# A Minibinder for a Ferrimonas Polyketide Cyclase Family Protein

A phenylalanine on a loop, flanked by a proline and an isoleucine, is the landmark of this site. The target is a Ferrimonas protein of the polyketide cyclase / dehydrase and lipid transport family, possibly a single domain of it.

Target sequence: MKLAMTHLYSCTTAELFRFFSEPDLITQKYSDIDCDNVRVTALTPDDGGLKLSTKREVESNVPAVLKRLLGARNVAKQAEEWRFDGDHYRCQMTVELVGVPIKITGTQHFAPTDSGCANYVELQLKSALPFIGNKLTRFVCDEIERMANSERDYLQQQQLTRETA

Starting binder, 83 residues: NSNDAEDELGRHLGIAIKLMKKIRQGKLTPKEREMAIKAFEELIDALEKHLEKAEEEGDEEEAAEVRRGLRFYRRILRKLRAQ

The two are predicted to dock like this:
């Protein structure tokens, strides 16, 4: 299953990247979109990039058929590898839902636009389990999209509060 | 009703998925193998009932997904019984 999103912002790509690379901003961002126990577990600069790992807890209203695969509360571990290319930022990422038989991989691409920047997000979700794997990937995909849109709304709000300060 | 049936199906799936991890690792004792056979028999029975419901409701997409699931889980059960 594939998911693609385009999120638009009025800031520069560098300003946007602060919310994806600075531990305090990362932690605040996830906390404000209803994640619990948010931690930056690794942060390693390298030549022309950044490796980043985070851990957080997410609550979901899980359908009955999925309740033994997904808890009401799940631990998400996210590993990101960022590369810098001028004013473009590119990410390869994986998301692990601990104890859940789903593979989640994706990319993010920050690109400048005429009025600010865009984040182009692509995700691929796979489960090897016939029947229930399709239901699992569909539900998780919908939850990721909802959370990603909440992240966009939060980040857009940060632009507005900066303008009024 | 359909929520109760989905709860029961989800329970059988959860048990079977945990057992599949041990089956793939090749670490089943004879007692665990007997428990696994029974768990997959119960899952297959629950999936067969779910297939009948999907067919009665004309939900062809759901029925096709259940048939794919049944082929997979029946193959696992045959392997367990052959040991």
């Amino acid at each position: 299953m594939k998911l693609a999103m385009t999120h638009l912002y009025s800031c520069t790509t560098a300003e946007l990247f602060r919310f994806f690379s600075e531990p305090d901003l990362i932690t605040q961002k996830y906390s404000d979109i209803d994640c619990d126990n948010v931690r930056v577990t690794a942060l390693t600069p390298d030549d022309g990039g950044l490796k980043l790992s985070t851990k957080r807890e997410v609550e979901s209203n899980v359908p009955a058929v999925l309740k033994r695969l997904l808890g009401a509360r799940n631990v998400a571990k996210q590993a990101e590898e960022w590369r810098f290319d001028g004013d473009h930022y590119r990410c390869q990422m994986t998301v692990e839902l601990v104890g859940v038989p789903i593979k989640i991989t994706g990319t993010q691409h920050f690109a400048p636009t005429d009025s600010g920047c865009a984040n182009y997000v692509e995700l691929q979700l796979k489960s090897a389990l016939p029947f229930i794997g399709n239901k699992l990937t569909r539900f998780v995909c919908d939850e990721i999209e909802r959370m990603a849109n909440s992240e966009r709304d939060y980040l857009q709000q940060q632009q507005l509060t900066r303008e009024t300060a | 009703n359909s929520n109760d049936a989905e709860d029961e199906l989800g329970r059988h799936l959860g048990i079977a998925i945990k057992l599949m991890k041990k089956i793939r690792q090749g670490k089943l004792t004879p007692k665990e193998r007997e428990m696994a056979i029974k768990a997959f028999e119960e899952l297959i029975d629950a999936l067969e009932k779910h297939l009948e419901k999907a067919e009665e409701e004309g939900d062809e997409e759901e029925a096709a997904e259940v048939r794919r699931g049944l082929r997979f889980y029946r193959r696992i059960l045959r392997k367990l019984r052959a040991q």

Every structure and binding outcome here is a computer prediction, not a measurement.

The target's Phe131 is surrounded by binder side chains from three helices: Leu9, Leu13, Leu47, His50, Glu65 and Val66. Each round makes replacements in the best design so far, called the reference.

## Round 1: D7L

D7L is predicted to be favorable for binding. On binder helix 1, Asp7 only grazes target Ala64 and Lys67, whereas leucine rests against Ala64. A nonpolar side chain probably suits that methyl group better than a carboxylate does. Leu7 enters the reference.

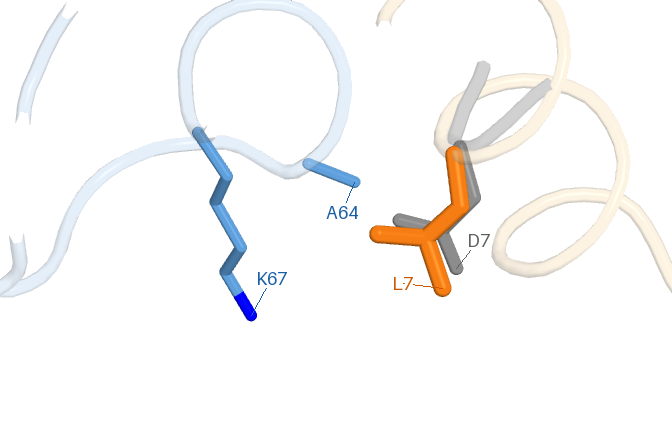
D7L beside target Ala64 and Lys67, with the old side chain gray, the new one orange and the target's residues blue. These views use one predicted model apiece and draw its polar contacts as dashes; the description keeps to bonds found in a majority of the models.

## Round 2: E62L and R68G

E62L with R68G on this target: probable severe impairment. On binder helix 3, Glu62 forms a salt bridge with target Lys135, and Arg68 brushes target Asn134. The variant cannot be placed reliably. Losing the charge pair may matter, and glycine may loosen the helix, but the effects are not separated. Neither replacement is kept.

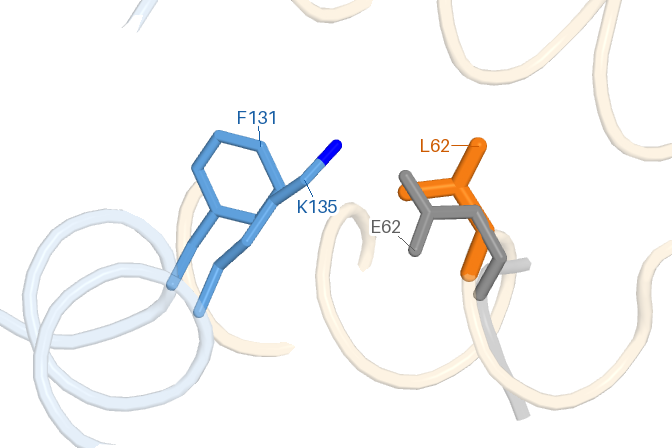
E62L with target Phe131 and Lys135.

## Round 3: I17V and V66A

Following I17V and V66A, the binder is expected to hold the target more tightly. Val17 on helix 1 retains isoleucine's contacts with target Leu69 and Leu129, while Ala66 on helix 3 gives up most of valine's contact with target Phe131.

Elsewhere, binder Met20 settles against target Leu129 and binder Glu65 against target Phe131, although binder Arg11 nears the like charge of target Arg68. Smaller side chains may let the helices seat differently. Both replacements are carried forward, with the credit unassigned.

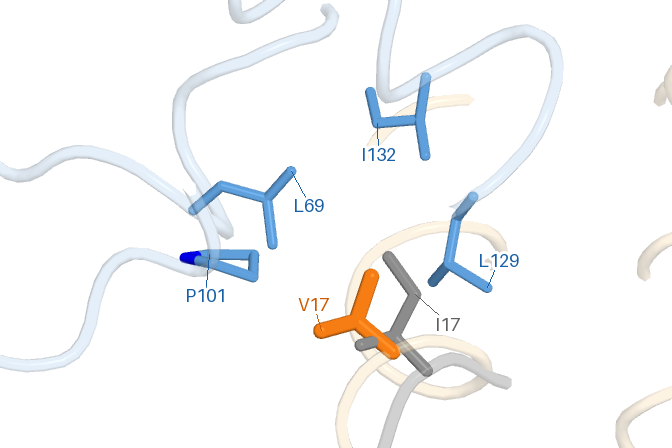
I17V among target Leu69, Pro101, Leu129 and Ile132.

## Round 4: E6W and F72I

What E6W and F72I produce is much weaker predicted binding. Glu6 on binder helix 1 skims target Ala64 and Val65, and Phe72 on helix 3 lies against target Leu129 and Pro130. No dependable complex emerges, so crowding by tryptophan and loss of the phenylalanine ring both remain possible causes. The reference stands.

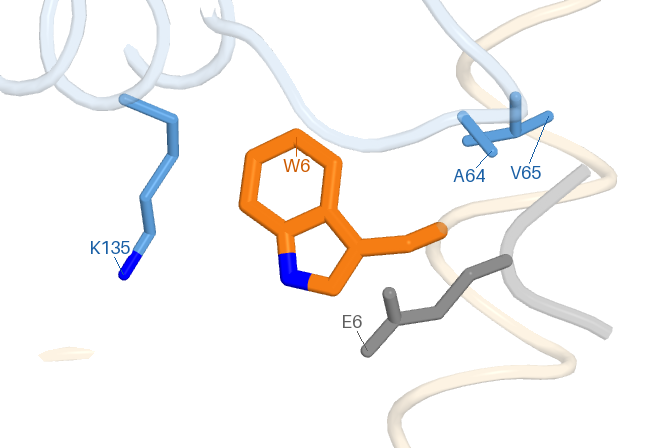
E6W with target Ala64, Val65 and Lys135.

## Round 5: Y73V

Y73V is computed to be strongly unfavorable for binding. Binder Tyr73, on helix 3, hydrogen-bonds to the backbone of target Pro130. Valine has neither the hydroxyl nor the reach, and the variant finds no convincing placement. This single replacement suggests that the tyrosine anchors the target loop, and Tyr73 stays.

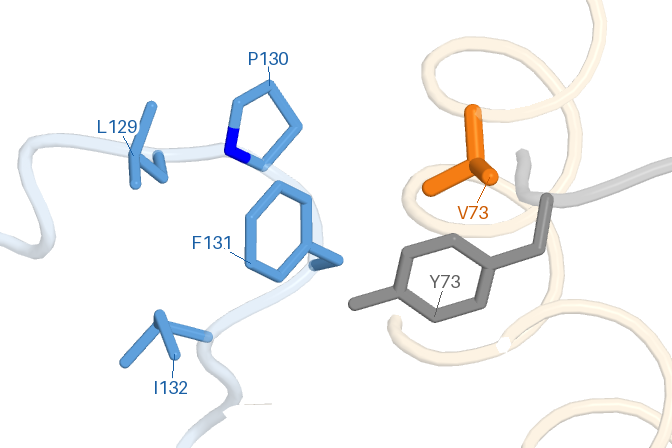
Y73V beside target Leu129, Pro130, Phe131 and Ile132.

## Round 6: K21E

K21E on this target: a predicted wash. Lys21 on binder helix 1 scarcely reaches target Gly99, and glutamate makes no lasting contact. Charge appears to matter little at this edge. The reference keeps Lys21.

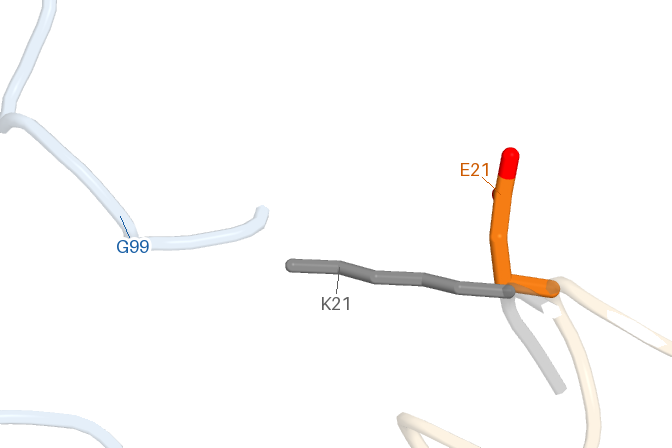
K21E near target Gly99.

## Round 7: L13M and E62D

Following L13M and E62D, the binder is predicted to bind far more tightly. Leu13 on helix 1 contacts target Phe131 and Ile132; methionine keeps these and adds target Val65 and Leu69. Its longer, flexible chain seems suited to spanning both hydrophobic patches.

Binder Asp62 preserves the salt bridge to target Lys135. Binder Glu6 gains contact with target Val65, and binder Val17 with target Ile132, while binder Glu65 loses its salt bridge to target Arg138. The improvement belongs to the pair, and both join the reference.

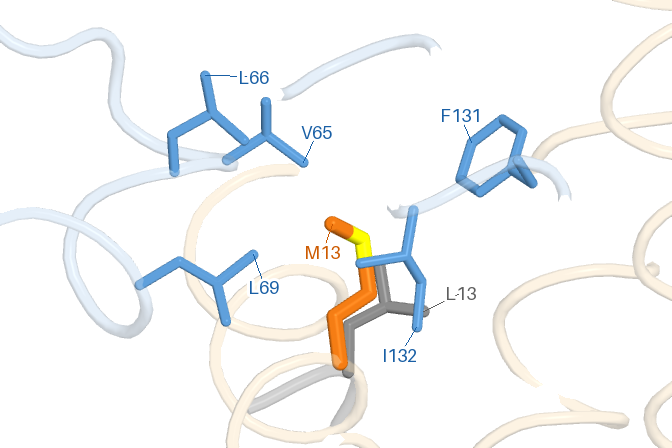
L13M among target Val65, Leu66, Leu69, Phe131 and Ile132.

## Round 8: R11W and Y73L

R11W and Y73L produce much weaker modelled binding. Arg11 on binder helix 1 lies along target Arg68, while binder Tyr73 bonds to the target's Pro130 backbone and touches its Pro130 and Ile132. The variant has no trustworthy bound arrangement. Losing the tyrosine could suffice, as Y73V suggests, leaving tryptophan's effect unknown. Both are dropped.

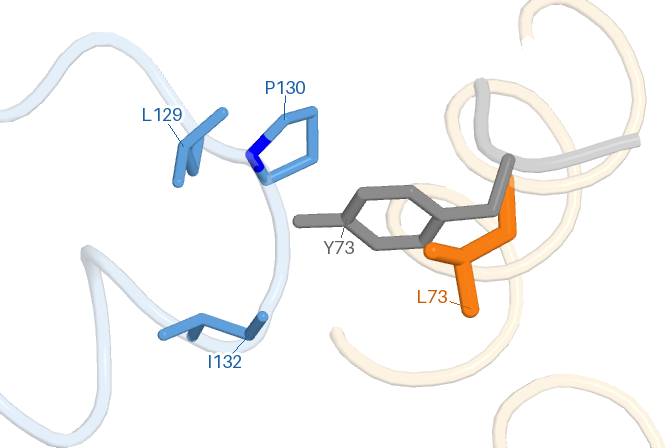
Y73L overlaid on the earlier design's pose, with target Leu129, Pro130 and Ile132.

## Round 9: M13E and L47S

M13E with L47S is predicted to be highly unfavorable. Binder Met13 spans the hydrophobic center, and Leu47 on binder helix 2 meets target Phe131. The variant's contacts are unresolved, but burying a charge or a small polar group here would plausibly cost both hydration and packing. The reference is unchanged.

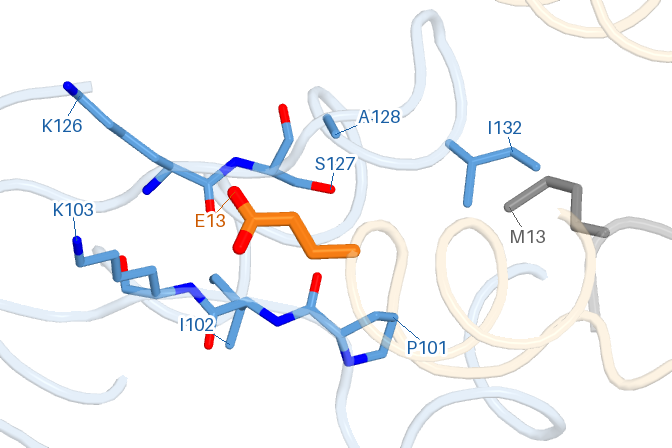
M13E overlaid on the earlier design's pose, with target residues including Pro101, Lys103, Ala128 and Ile132.

## Round 10: L47F and E65D

L47F with E65D on this target: a large predicted impairment. Binder Leu47 adjoins target Phe131, and Glu65 on binder helix 3 leans on target Asn134. The larger ring may crowd the site, or aspartate may fall short; without a reliable complex, the cause stays open. Neither is retained.

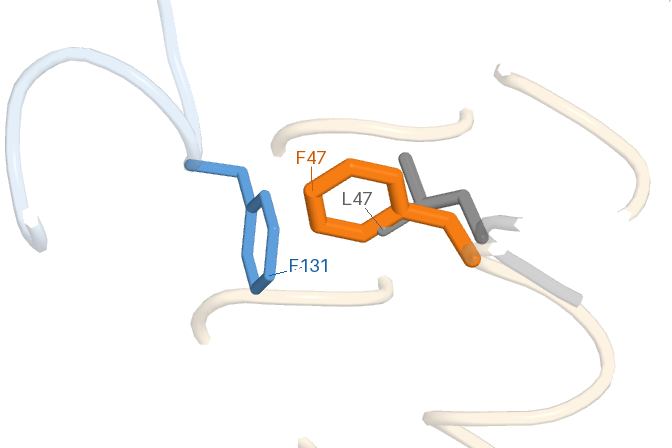
L47F overlaid on the earlier design's pose, beside target Phe131.

## Round 11: G10M and R68F

Following G10M and R68F, the binder is expected to bind less tightly. Both original residues make only glancing contact. Met10 on helix 1 now reaches target Pro63, Val65, Leu66 and Phe139, and Phe68 on helix 3 covers target Pro130.

However, binder Glu6, Leu7 and Leu9 lose their packing against target Ala64 and Val65. The new contacts may come at the price of displacing helix 1. The reference stands.

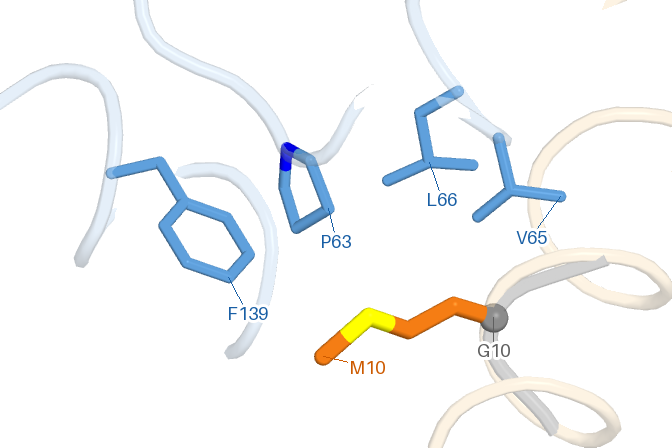
G10M with target Pro63, Val65, Leu66 and Phe139, the old binder overlaid on the new pose.

## Round 12: L43F

What L43F produces is tighter predicted binding. Leu43 on binder helix 2 has no stable target contact, but phenylalanine reaches target Ile132, which binder Tyr73 ceases to touch. The larger ring probably fills hydrophobic space that leucine cannot. Phe43 is carried forward.

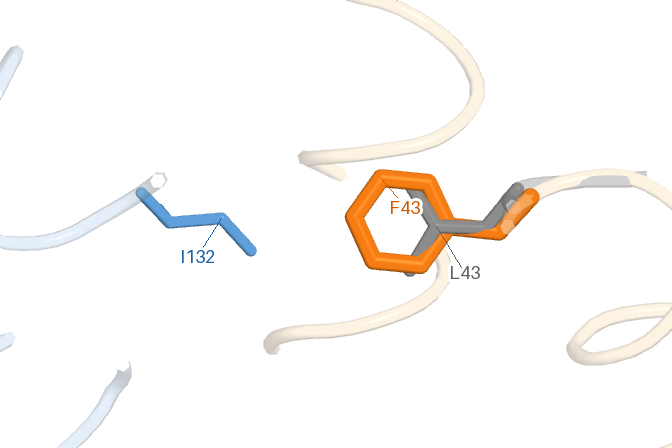
L43F beside target Ile132.

## Round 13: L7M and M13L

L7M with M13L is computed to be very unfavorable for binding. Binder Met7 loses leucine's contact with target Ala64. Binder Leu13 retains target Leu69 and Ile132 but releases Val65 and Phe131, and binder Val17 parts from target Ile132. This fits a bridging role for Met13, although the pair alone cannot establish it. Both are discarded.

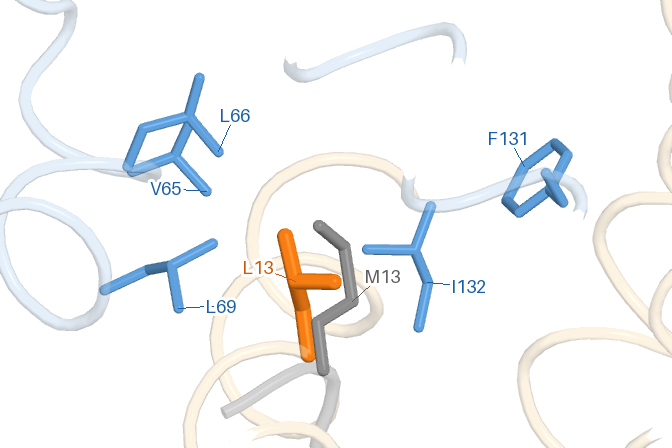
M13L among target Val65, Leu66, Leu69, Phe131 and Ile132.

## Round 14: G10I

G10I on this target: a severe predicted impairment. Where glycine just skirts target Val65 and Arg68, isoleucine presses on target Val65 and Leu66. Binder Glu6, Leu7 and Leu9 lose the same contacts as in round 11, suggesting that bulk at position 10 props the helix away. Gly10 stays.

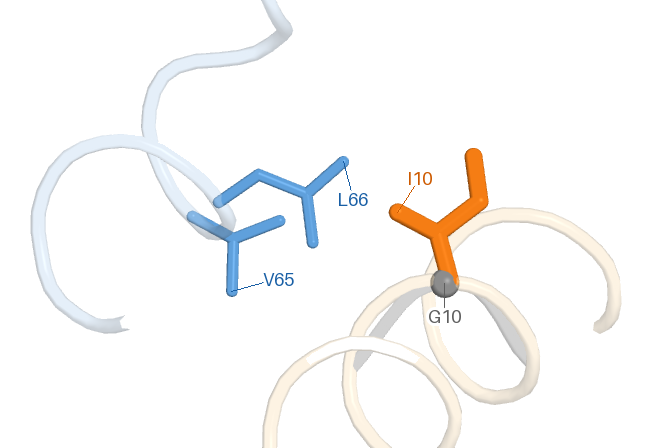
G10I with target Val65 and Leu66, the old binder overlaid on the new pose.

## Round 15: L7M

Following L7M, the binder is expected to bind about as tightly as the reference. Methionine covers target Ala64 as leucine does, so either nonpolar chain seems adequate. This points to M13L as the likelier cause of the loss in round 13. Leu7 remains.

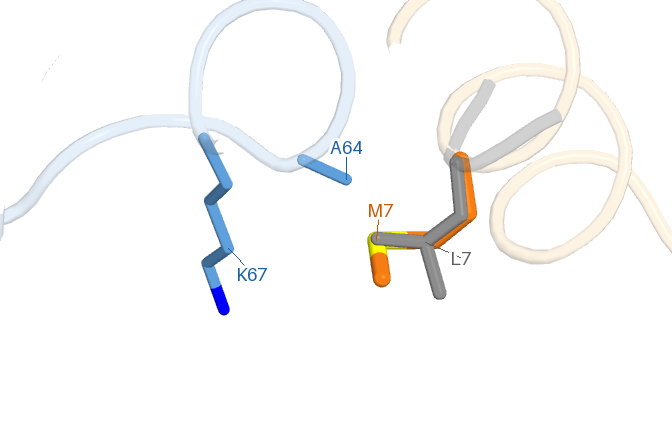
L7M beside target Ala64 and Lys67.

## Round 16: E6S

E6S produces essentially unaltered modelled binding. Binder Glu6 touches target Val65; serine touches that residue and target Ala64, and binder Glu65 regains its salt bridge with target Arg138. The contacts do not explain why these additions bring no gain. Glu6 is retained.

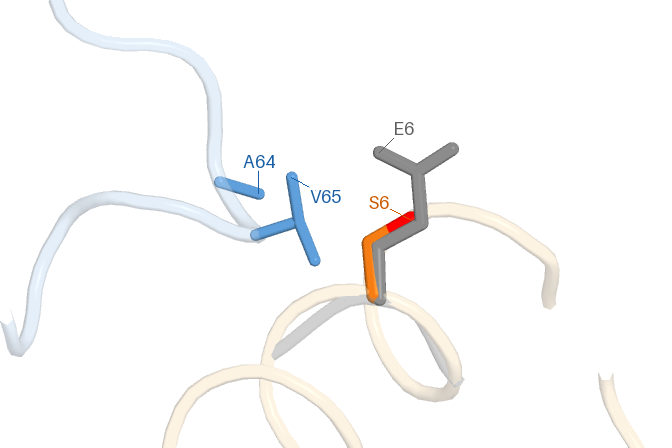
E6S beside target Ala64 and Val65.

## Round 17: G14V

G14V is predicted to be strongly unfavorable for binding. Gly14 on binder helix 1 lightly meets target Arg68 and Leu69, whereas valine only brushes target Leu136. The change of neighbors suggests that the branched side chain forces a different seating. The reference keeps Gly14.

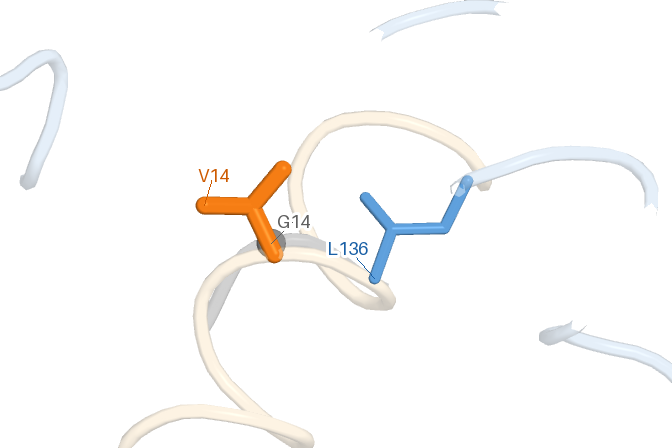
G14V with target Leu136, the old binder overlaid on the new pose.

## The resulting design

The best design is the one from round 12, carrying D7L, L13M, I17V, L43F, E62D and V66A. Its modelled interface is confident, and its predicted binding is far better than the starting binder's.

Final sequence: NSNDAELELGRHMGIAVKLMKKIRQGKLTPKEREMAIKAFEEFIDALEKHLEKAEEEGDEEDAAEARRGLRFYRRILRKLRAQ

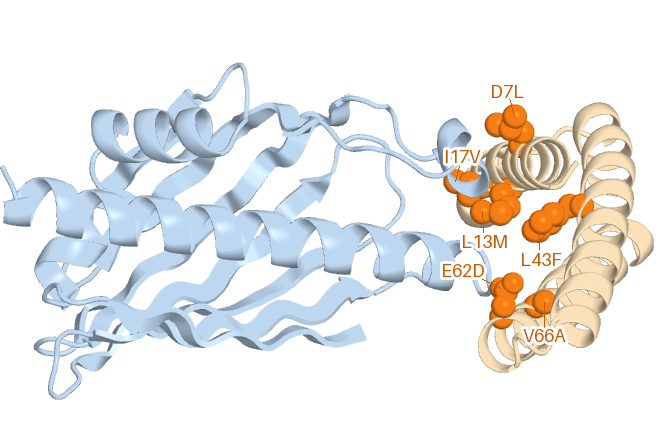
The final complex, with the target pale blue, the binder pale orange and side chains that differ from the start as orange spheres.

## What this target wants

The predictions favor a hydrophobic surface around target Phe131 and Ile132 that extends to target Val65 and Leu69. On the binder, flexible Met13 spans these patches, aromatic Phe43 reaches in from helix 2, and Leu9, Leu47 and His50 line the site. The smaller Val17 and Ala66 are favored as a pair, and position 7 suits leucine or methionine.

The favored binders also keep Tyr73 for its hydrogen bond to the target's Pro130 backbone, Phe72 against that proline, and an acidic residue at position 62 facing target Lys135. Binder positions 6 and 21 tolerate serine and glutamate, respectively.

The predictions argue against bulky side chains at binder Gly10 and Gly14 and against aliphatic replacements of Tyr73. On the evidence of paired replacements, they also disfavor making positions 13 and 47 polar. Added contacts are no guarantee of tighter predicted binding, particularly when helix 1 loses its hold on target Ala64 and Val65.